Biochemist: The target is a YCII-related domain-containing protein from Volucribacter, possibly just one domain: MFLINITVKAQMSKQQQQALLPSHVAWIQKYIEQGVLVLAGPYTDTLQPSGLVIANVANRAELEKVLAEDSFYPDLADYQINEFNLKFVTPISSLKTA

The starting antibody Fv, numbered sequentially along each chain, is: VH: EVQLVESGGGLVQPGGSLRLSCAASGFTFSNNRMHWVRQAPGKGLEWVAGIYLKVGITYYADSVKGRFTISADTSKNTAYLQMNSLRAEDTAVYYCARIALGSPGGLDYWGQGTLVTVSS VL: DIQMTQSPSSLSASVGDRVTITCRASQDVKSLLAWYQQKPGKAPKLLISWASDLQSGVPSRFSGSGSGTDFTLTISSLQPEDFATYYCQQSWKYPRTFGQGTKVEIK

Predicted complex (target, then binder):
């Protein structure tokens, strides 16, 4: 599985961010429905607009194709990727959502 | 069907100016990334400029930075390349090409090109 | 800027030959590598995107491979219509640089 931290570049104006946000949200919703992304959310305590997604894909090459549909990719946000093994998970019914 | 049609090429003297147009149809122009690529006679391809239309962010090759300006008019589905302070080495066929939003892997549609000749 | 270096600059081959063209990037471009075919007097045609993804309508004898810095275009059985110049291009960073081209000629 992969954790991706997405941080919008500092040179992006608020107006430019708002212009790309609907496509960014649509991208997340598409891949959540397909089970390719398993959770996503914005950070609430960061200086720059940022958030995380967790992806369940086979490898980094397949992950990069998923990321490439994001409206900020590749140069308007930073995509920090870590691969991890899922070891502990709580039942989905116990999660608070916004 | 996607179509890109360049126009505005011609003969111009060194130090002169020229504006190229790229008329687009068959896709959502405002969501796209548009590029200009040139090819000098008998030479390879050179990427010149790009624009991400949704946000108006522009990019230039060092060889044209400060002299060329890429722009667009979304009401006319047209991209432009304003070329100022033209030099002999700017002589080329100029292509416009597109890349769809969220697919930066290649230029999938090209125009047929417009010739710019910079000569006395 | 990311420099793209193609090898060879030209080659001669016969119909039916297997042709291999390489493209080397001066830094990591992930899989953001495209291959184009250009015939004289024509606009370039996209063959492959994402290093290995064949464009619709491109014959299956064309294939691409590689990631990072080293990429290959292969024509498994060269046909008369494949005599052209081939270019690679990276799209990871601006400027979106091209290789110098590889001319494939009839032997």
């Amino acid at each position: 599985m992969f954790l991706i931290n997405i941080t919008v570049k500092a040179q992006m104006s608020k107006q430019q961010q708002q212009a790309l946000l609907p496509s960014h949200v649509a991208w997340i919703q598409k891949y959540i429905e397909q089970g390719v992304l398993v959770l996503a959310g914005p950070y609430t305590d960061t200086l720059q607009p940022s958030g995380l997604v967790i992806a369940n894909v086979a490898n980094r090459a397949e992950l990069e194709k998923v990321l490439a549909e994001d409206s900020f990719y590749p140069d308007l946000a930073d995509y920090q990727i870590n691969e991890f093994n899922l070891k502990f998970v709580t039942p989905i019914s116990s999660l608070k959502t916004a | 069907e996607v179509q890109l049609v360049e126009s505005g090429g011609g003969l111009v003297q060194p130090g002169g100016s020229l504006r190229l147009s790229c008329a687009a149809s068959g896709f959502t122009f405002s969501n796209n990334r548009m590029h200009w690529v040139r090819q000098a006679p008998g030479k390879g391809l050179e990427w010149v400029a790009g624009i991400y239309l949704k946000v108006g962010i522009t990019y230039y090759a060092d060889s044209v930075k400060g002299r060329f300006t890429i722009s667009a008019d979304t009401s006319k589905n047209t991209a432009y390349l304003q070329m100022n302070s033209l030099r002999a080495e700017d002589t080329a066929v100029y292509y416009c090409a597109r890349i769809a939003l969220g697919s930066p892997g290649g230029l999938d549609y090209w125009g047929q090109g417009t010739l710019v000749t910079v000569s006395s | 800027d990311i420099q793209m270096t193609q090898s060879p600059s030209s080659l001669s081959a016969s119909v039916g030959d297997r042709v291999t063209i390489t493209c080397r990037a001066s830094q990591d471009v992930k899989s953001l590598l495209a291959w184009y075919q250009q015939k004289p007097g024509k606009a370039p045609k996209l063959l492959i995107s994402w290093a290995s993804d064949l464009q619709s309508g491109v014959p299956s004898r064309f294939s691409g491979s590689g990631s990072g810095t080293d990429f290959t275009l292969t024509i498994s059985s060269l046909q008369p219509e494949d005599f052209a110049t081939y270019y690679c291009q990276q799209s990871w960073k601006y400027p979106r640089t091209f290789g110098q081209g590889t001319k494939v000629e009839i032997k």

Where do they meet?

Structural biologist: These structures and binding effects are all predictions, with no assay behind them. The heavy-chain CDR-H2 loop meets target Q16, L20, S71, D75 and L76. CDR-H3 and the light-chain loops face the target helix around K65 and A68, and the loop carrying Y73 and P74.

Biochemist: In the model, does heavy-chain Y52N tighten or loosen the complex?

Structural biologist: It loosens the modelled complex. The CDR-H2 tyrosine rests against target L20 and L76 and hydrogen-bonds to the S71 backbone. Asparagine only grazes L76, and is probably too short and polar to cover those leucines.

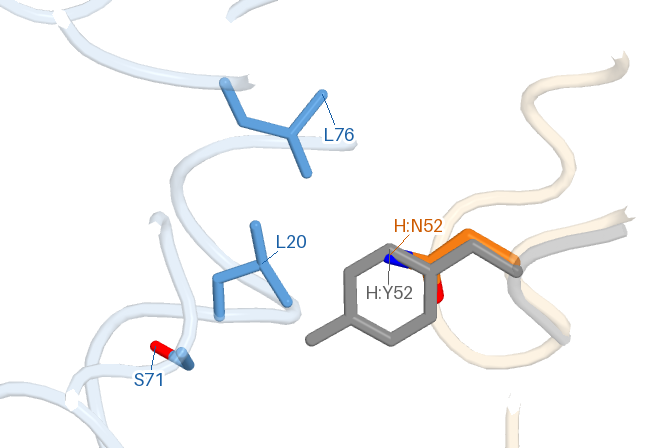
Heavy-chain Y52N, with the old side chain gray, the new one orange, and target L20, S71 and L76 blue. Only one of the repeated predictions is pictured each time, with dashes for its possible hydrogen bonds; the text goes by what most predictions agree on, which may be fewer bonds.

Biochemist: Does light-chain K93R improve or spoil binding?

Structural biologist: Neither, by prediction. This CDR-L3 lysine has no stable target contact, and arginine merely brushes target P74.

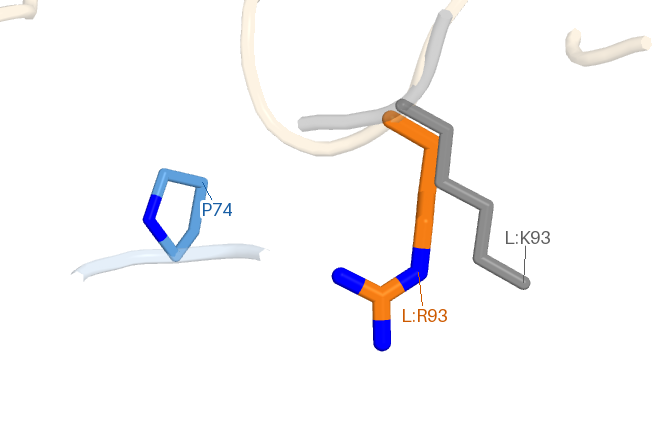
Light-chain K93R beside target P74.

Biochemist: Does light-chain L32Y bind better than the baseline, our best design so far?

Structural biologist: No, predicted binding declines. The CDR-L1 leucine lies against target Y73. Tyrosine adds a hydrogen bond to it, but the binder shifts, losing other packing against target A68, Y73 and P74. The ring may be too bulky.

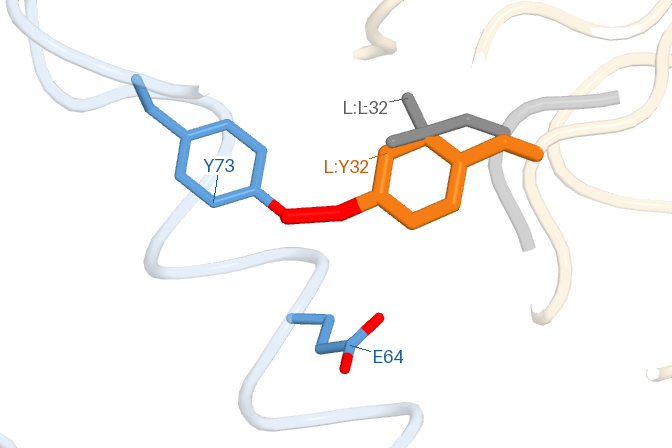
Light-chain L32Y with target E64 and Y73.

Biochemist: Does heavy-chain S103R tighten or loosen the complex?

Structural biologist: It tightens the modelled complex and becomes the baseline. Serine in CDR-H3 hardly reaches target A68. Arginine lies along target K65 and E69 and forms a salt bridge with E69, so both length and charge probably help.

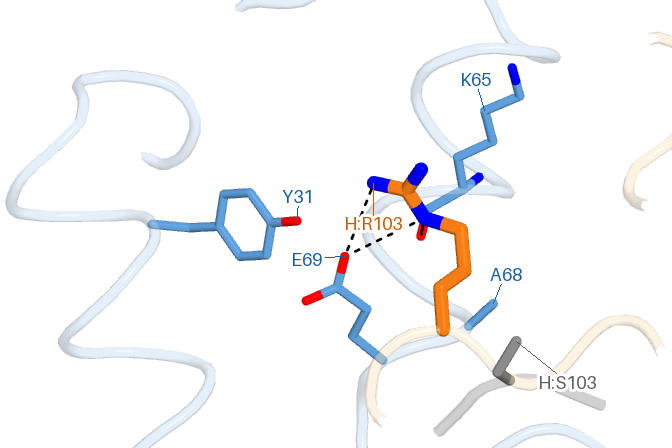
Heavy-chain S103R with target Y31, K65, A68 and E69.

Biochemist: Is light-chain D53Y likely to improve or spoil binding?

Structural biologist: It is predicted to spoil it badly. The CDR-L2 aspartate forms a salt bridge with target K65, whereas tyrosine finds no steady partner. Heavy-chain R103 also loses its packing against K65. That charge pair looks important.

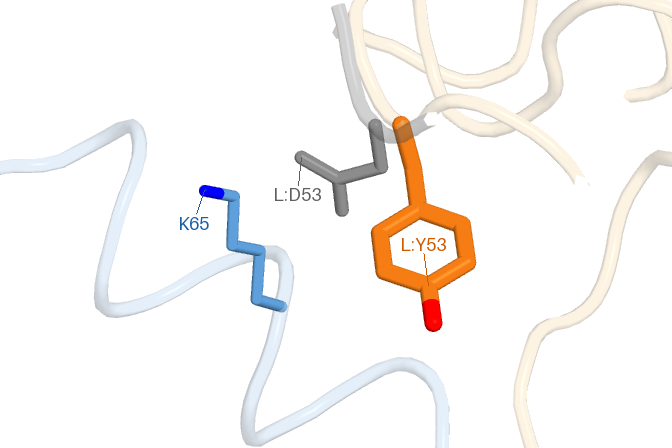
Light-chain D53Y with target K65.

Biochemist: Does the light-chain W50M mutant improve on the baseline?

Structural biologist: Yes, computed binding improves, and the change is kept. Both side chains cover target E64, K65 and A68 from CDR-L2. With methionine, light-chain S31 gains hydrogen bonds to E64 and light-chain S52 bonds to K65, although heavy-chain R103 comes off K65. A slimmer, flexible side chain may let its neighbours settle against the helix.

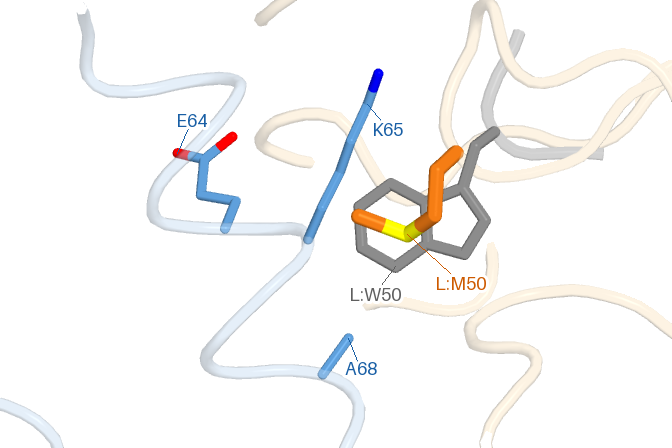
Light-chain W50M with target E64, K65 and A68.

Biochemist: On this baseline, does light-chain K93R tighten or loosen the complex?

Structural biologist: Neither; modelled binding is about the same, so lysine stays. Neither residue holds the target, and a new contact between heavy-chain K54 and target A19 brings no evident benefit.

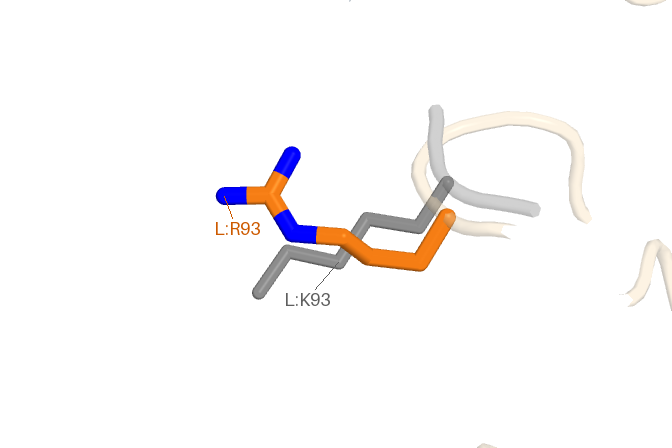
Light-chain K93R, with no target residue near enough to draw.

Biochemist: Does heavy-chain I57H help or harm binding?

Structural biologist: It harms predicted binding. The CDR-H2 isoleucine nestles against target Q16 and L76. Histidine trades that for a hydrogen bond to Q16, and heavy-chain Y59 loses its packing against target D75. Nonpolar contact seems worth more here.

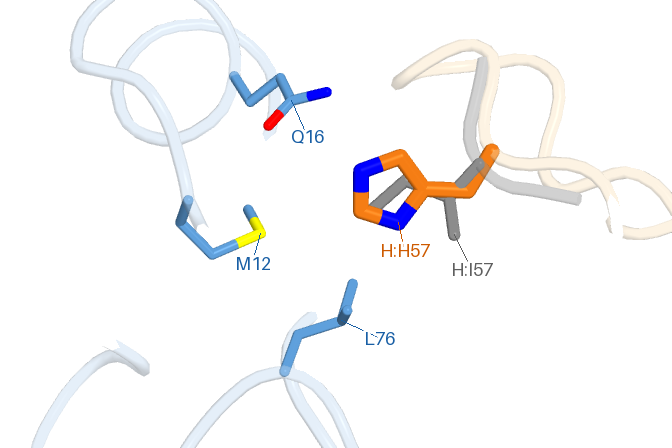
Heavy-chain I57H with target M12, Q16 and L76.

Biochemist: Does heavy-chain V55I bind better than the baseline?

Structural biologist: No, expected binding declines. This CDR-H2 valine touches target Q16 and L20, with a backbone hydrogen bond to Q16. Isoleucine keeps all that and reaches target M12, but heavy-chain I57 and Y59 lose their packing against target L76 and D75. The extra bulk may displace them.

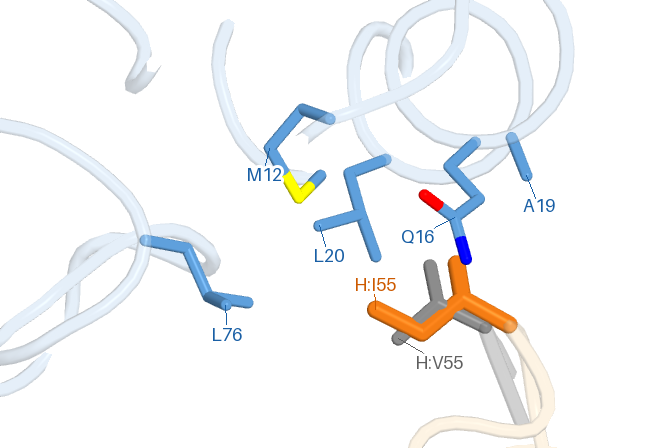
Heavy-chain V55I with target M12, Q16, L20 and L76.

Biochemist: Does heavy-chain V55Y tighten or loosen the complex?

Structural biologist: It greatly loosens the modelled complex. The mutant cannot be placed reliably, so no contacts explain the result. A ring may simply not fit where valine sits.

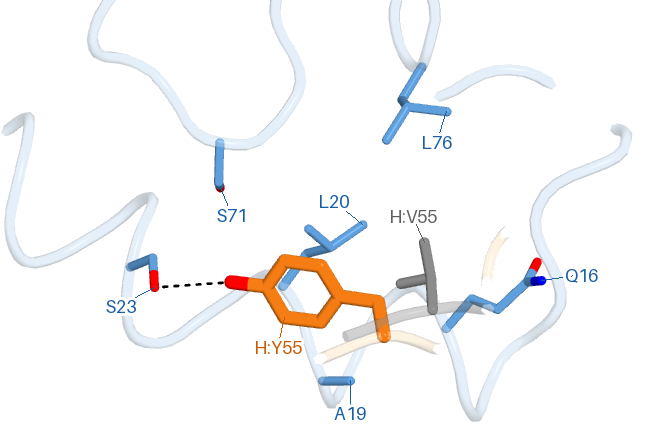
Heavy-chain V55Y with target Q16, A19, L20 and L76.

Biochemist: Does light-chain S52A improve or spoil binding?

Structural biologist: It is predicted to do neither, so serine stays. Alanine removes this CDR-L2 residue's hydrogen bond to target K65, which apparently contributes little.

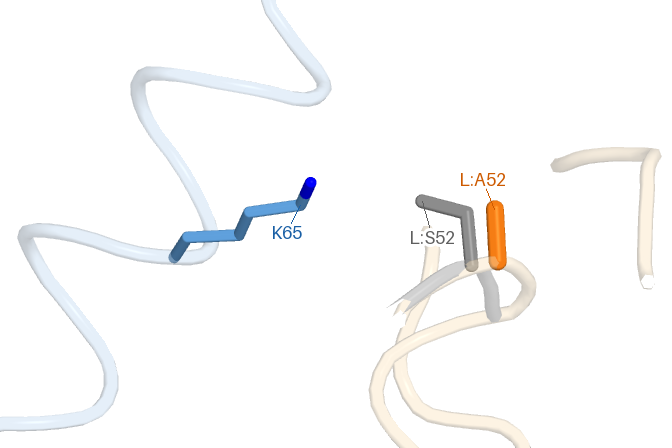
Light-chain S52A with target K65.

Biochemist: Does heavy-chain P104R improve on the baseline?

Structural biologist: No, computed binding is on a par, and proline remains. It touches target A68 from CDR-H3. Arginine adds contact with target K65 and a salt bridge to E69, while light-chain K30 loses contact with target E64. The gains and losses may cancel.

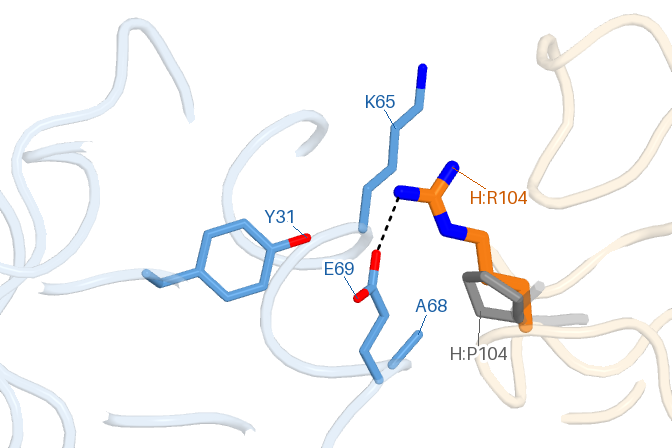
Heavy-chain P104R with target Y31, K65, A68 and E69.

Biochemist: Is the complex tighter or looser with heavy-chain V55F?

Structural biologist: Far looser, in the model. Phenylalanine lies against target A19 and L20 but gives up valine's hold on Q16. Heavy-chain R33 and Y52 lose their hydrogen bonds to the target backbone, and new salt bridges to target D75 do not compensate. Crowding would explain all the larger residues tried here.

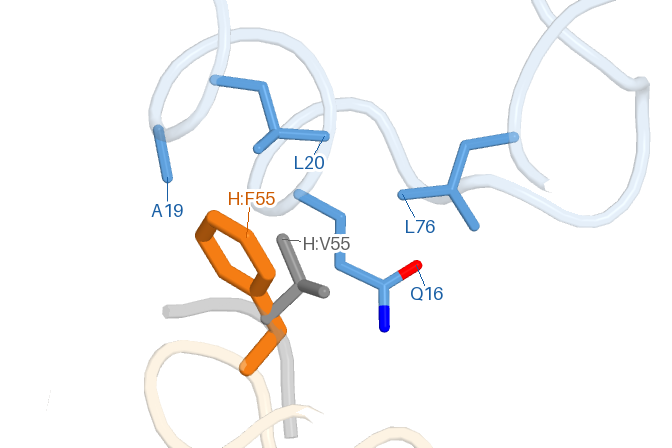
Heavy-chain V55F with target Q16, A19, L20 and L76.

Biochemist: Does light-chain L32Y help or harm the present baseline?

Structural biologist: It harms predicted binding severely. Leucine's contact with target Y73 disappears, and tyrosine makes no lasting contact in its place. Again, the ring seems hard to accommodate.

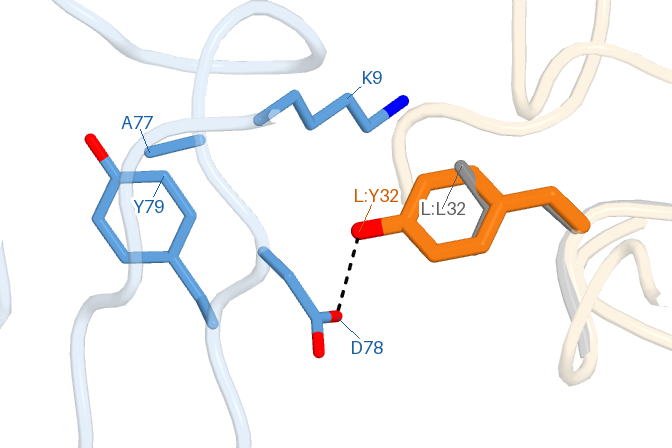
Light-chain L32Y, with the old binder laid onto the new pose, and target K9, A77, D78 and Y79.

Biochemist: Does light-chain S52D bind better than the baseline?

Structural biologist: Yes, predicted binding improves, making this the baseline. The hydrogen bond to target K65 becomes a salt bridge. Heavy-chain R103 regains its bridge to target E69, and heavy-chain K54 touches target A19. Since alanine makes little difference, the added charge probably matters, despite the like charge of target E62 nearby.

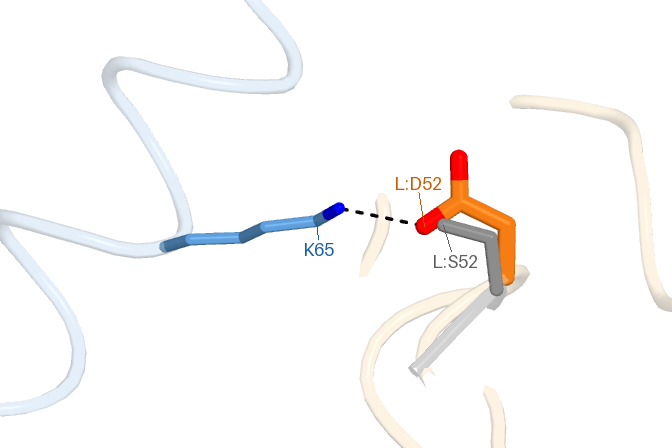
Light-chain S52D with target K65.

Biochemist: Does light-chain D53E tighten or loosen the complex?

Structural biologist: Neither, in the model, so aspartate stays. Glutamate preserves the packing and salt bridge with target K65, and light-chain D52 is no longer close to target E62. Charge seems to matter more than length.

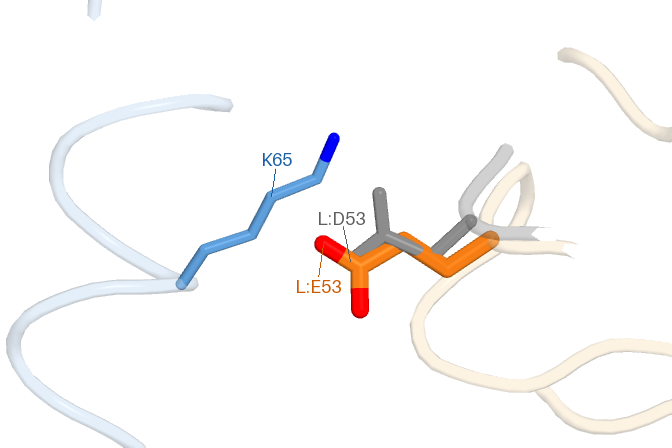
Light-chain D53E with target K65.

Biochemist: Does light-chain S31F improve or spoil binding?

Structural biologist: It is expected to spoil it. The CDR-L1 serine hydrogen-bonds to target E64. Phenylalanine spreads over target R60, A61 and E64 without those bonds, and light-chain D53 loses its bridge to target K65. A greasy ring probably suits this charged surface poorly.

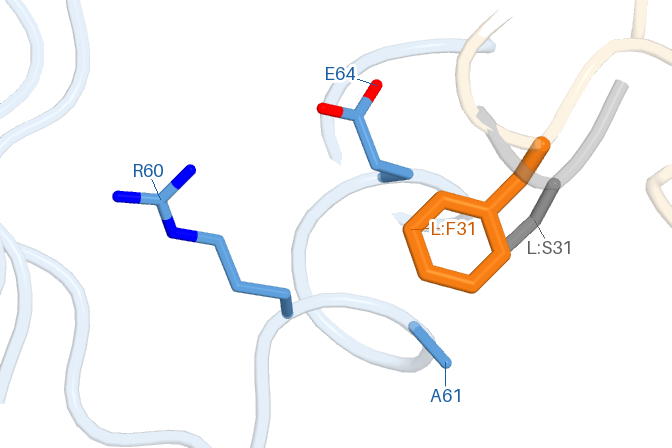
Light-chain S31F with target R60, A61 and E64.

Biochemist: Does light-chain S31Y improve on the baseline?

Structural biologist: No, computed binding declines. Tyrosine covers the same patch as phenylalanine, and its hydroxyl does not replace serine's bonds to target E64. Heavy-chain R103 also loses its bridge to target E69. Small size may matter as well as polarity.

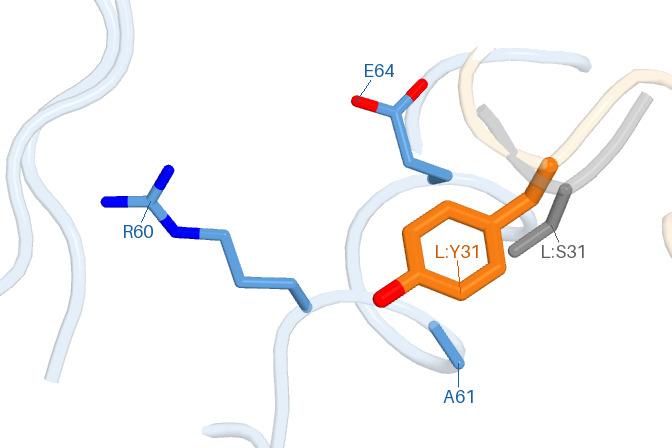
Light-chain S31Y with target R60, A61 and E64.

Biochemist: Which design is best overall?

Structural biologist: The one combining heavy-chain S103R with light-chain W50M and S52D. It is predicted to bind far better than the start, with a confidently modelled interface: VH: EVQLVESGGGLVQPGGSLRLSCAASGFTFSNNRMHWVRQAPGKGLEWVAGIYLKVGITYYADSVKGRFTISADTSKNTAYLQMNSLRAEDTAVYYCARIALGRPGGLDYWGQGTLVTVSS VL: DIQMTQSPSSLSASVGDRVTITCRASQDVKSLLAWYQQKPGKAPKLLISMADDLQSGVPSRFSGSGSGTDFTLTISSLQPEDFATYYCQQSWKYPRTFGQGTKVEIK

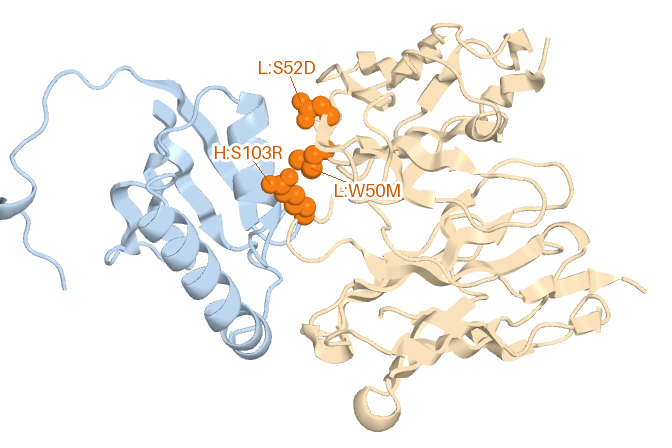
The final complex, target pale blue and binder pale orange, with side chains that differ from the start as orange spheres.

Biochemist: What does this target want from a binder?

Structural biologist: Along its charged helix, the predictions favor complementary partners: acidic residues at light-chain 52 and 53 for target K65, arginine at heavy-chain 103 for target E69, and a small hydrogen-bonding serine at light-chain 31 for target E64. At light-chain 50, they prefer methionine to tryptophan.

Elsewhere they favor closely fitted nonpolar packing: heavy-chain Y52, V55 and I57 over target Q16, L20 and L76, and light-chain L32 against target Y73. They argue against enlarging heavy-chain V55, putting aromatic rings at light-chain 31, 32 or 53, or trading the packing of heavy-chain Y52 or I57 for more polar side chains. An added contact is worth judging by what its neighbours lose.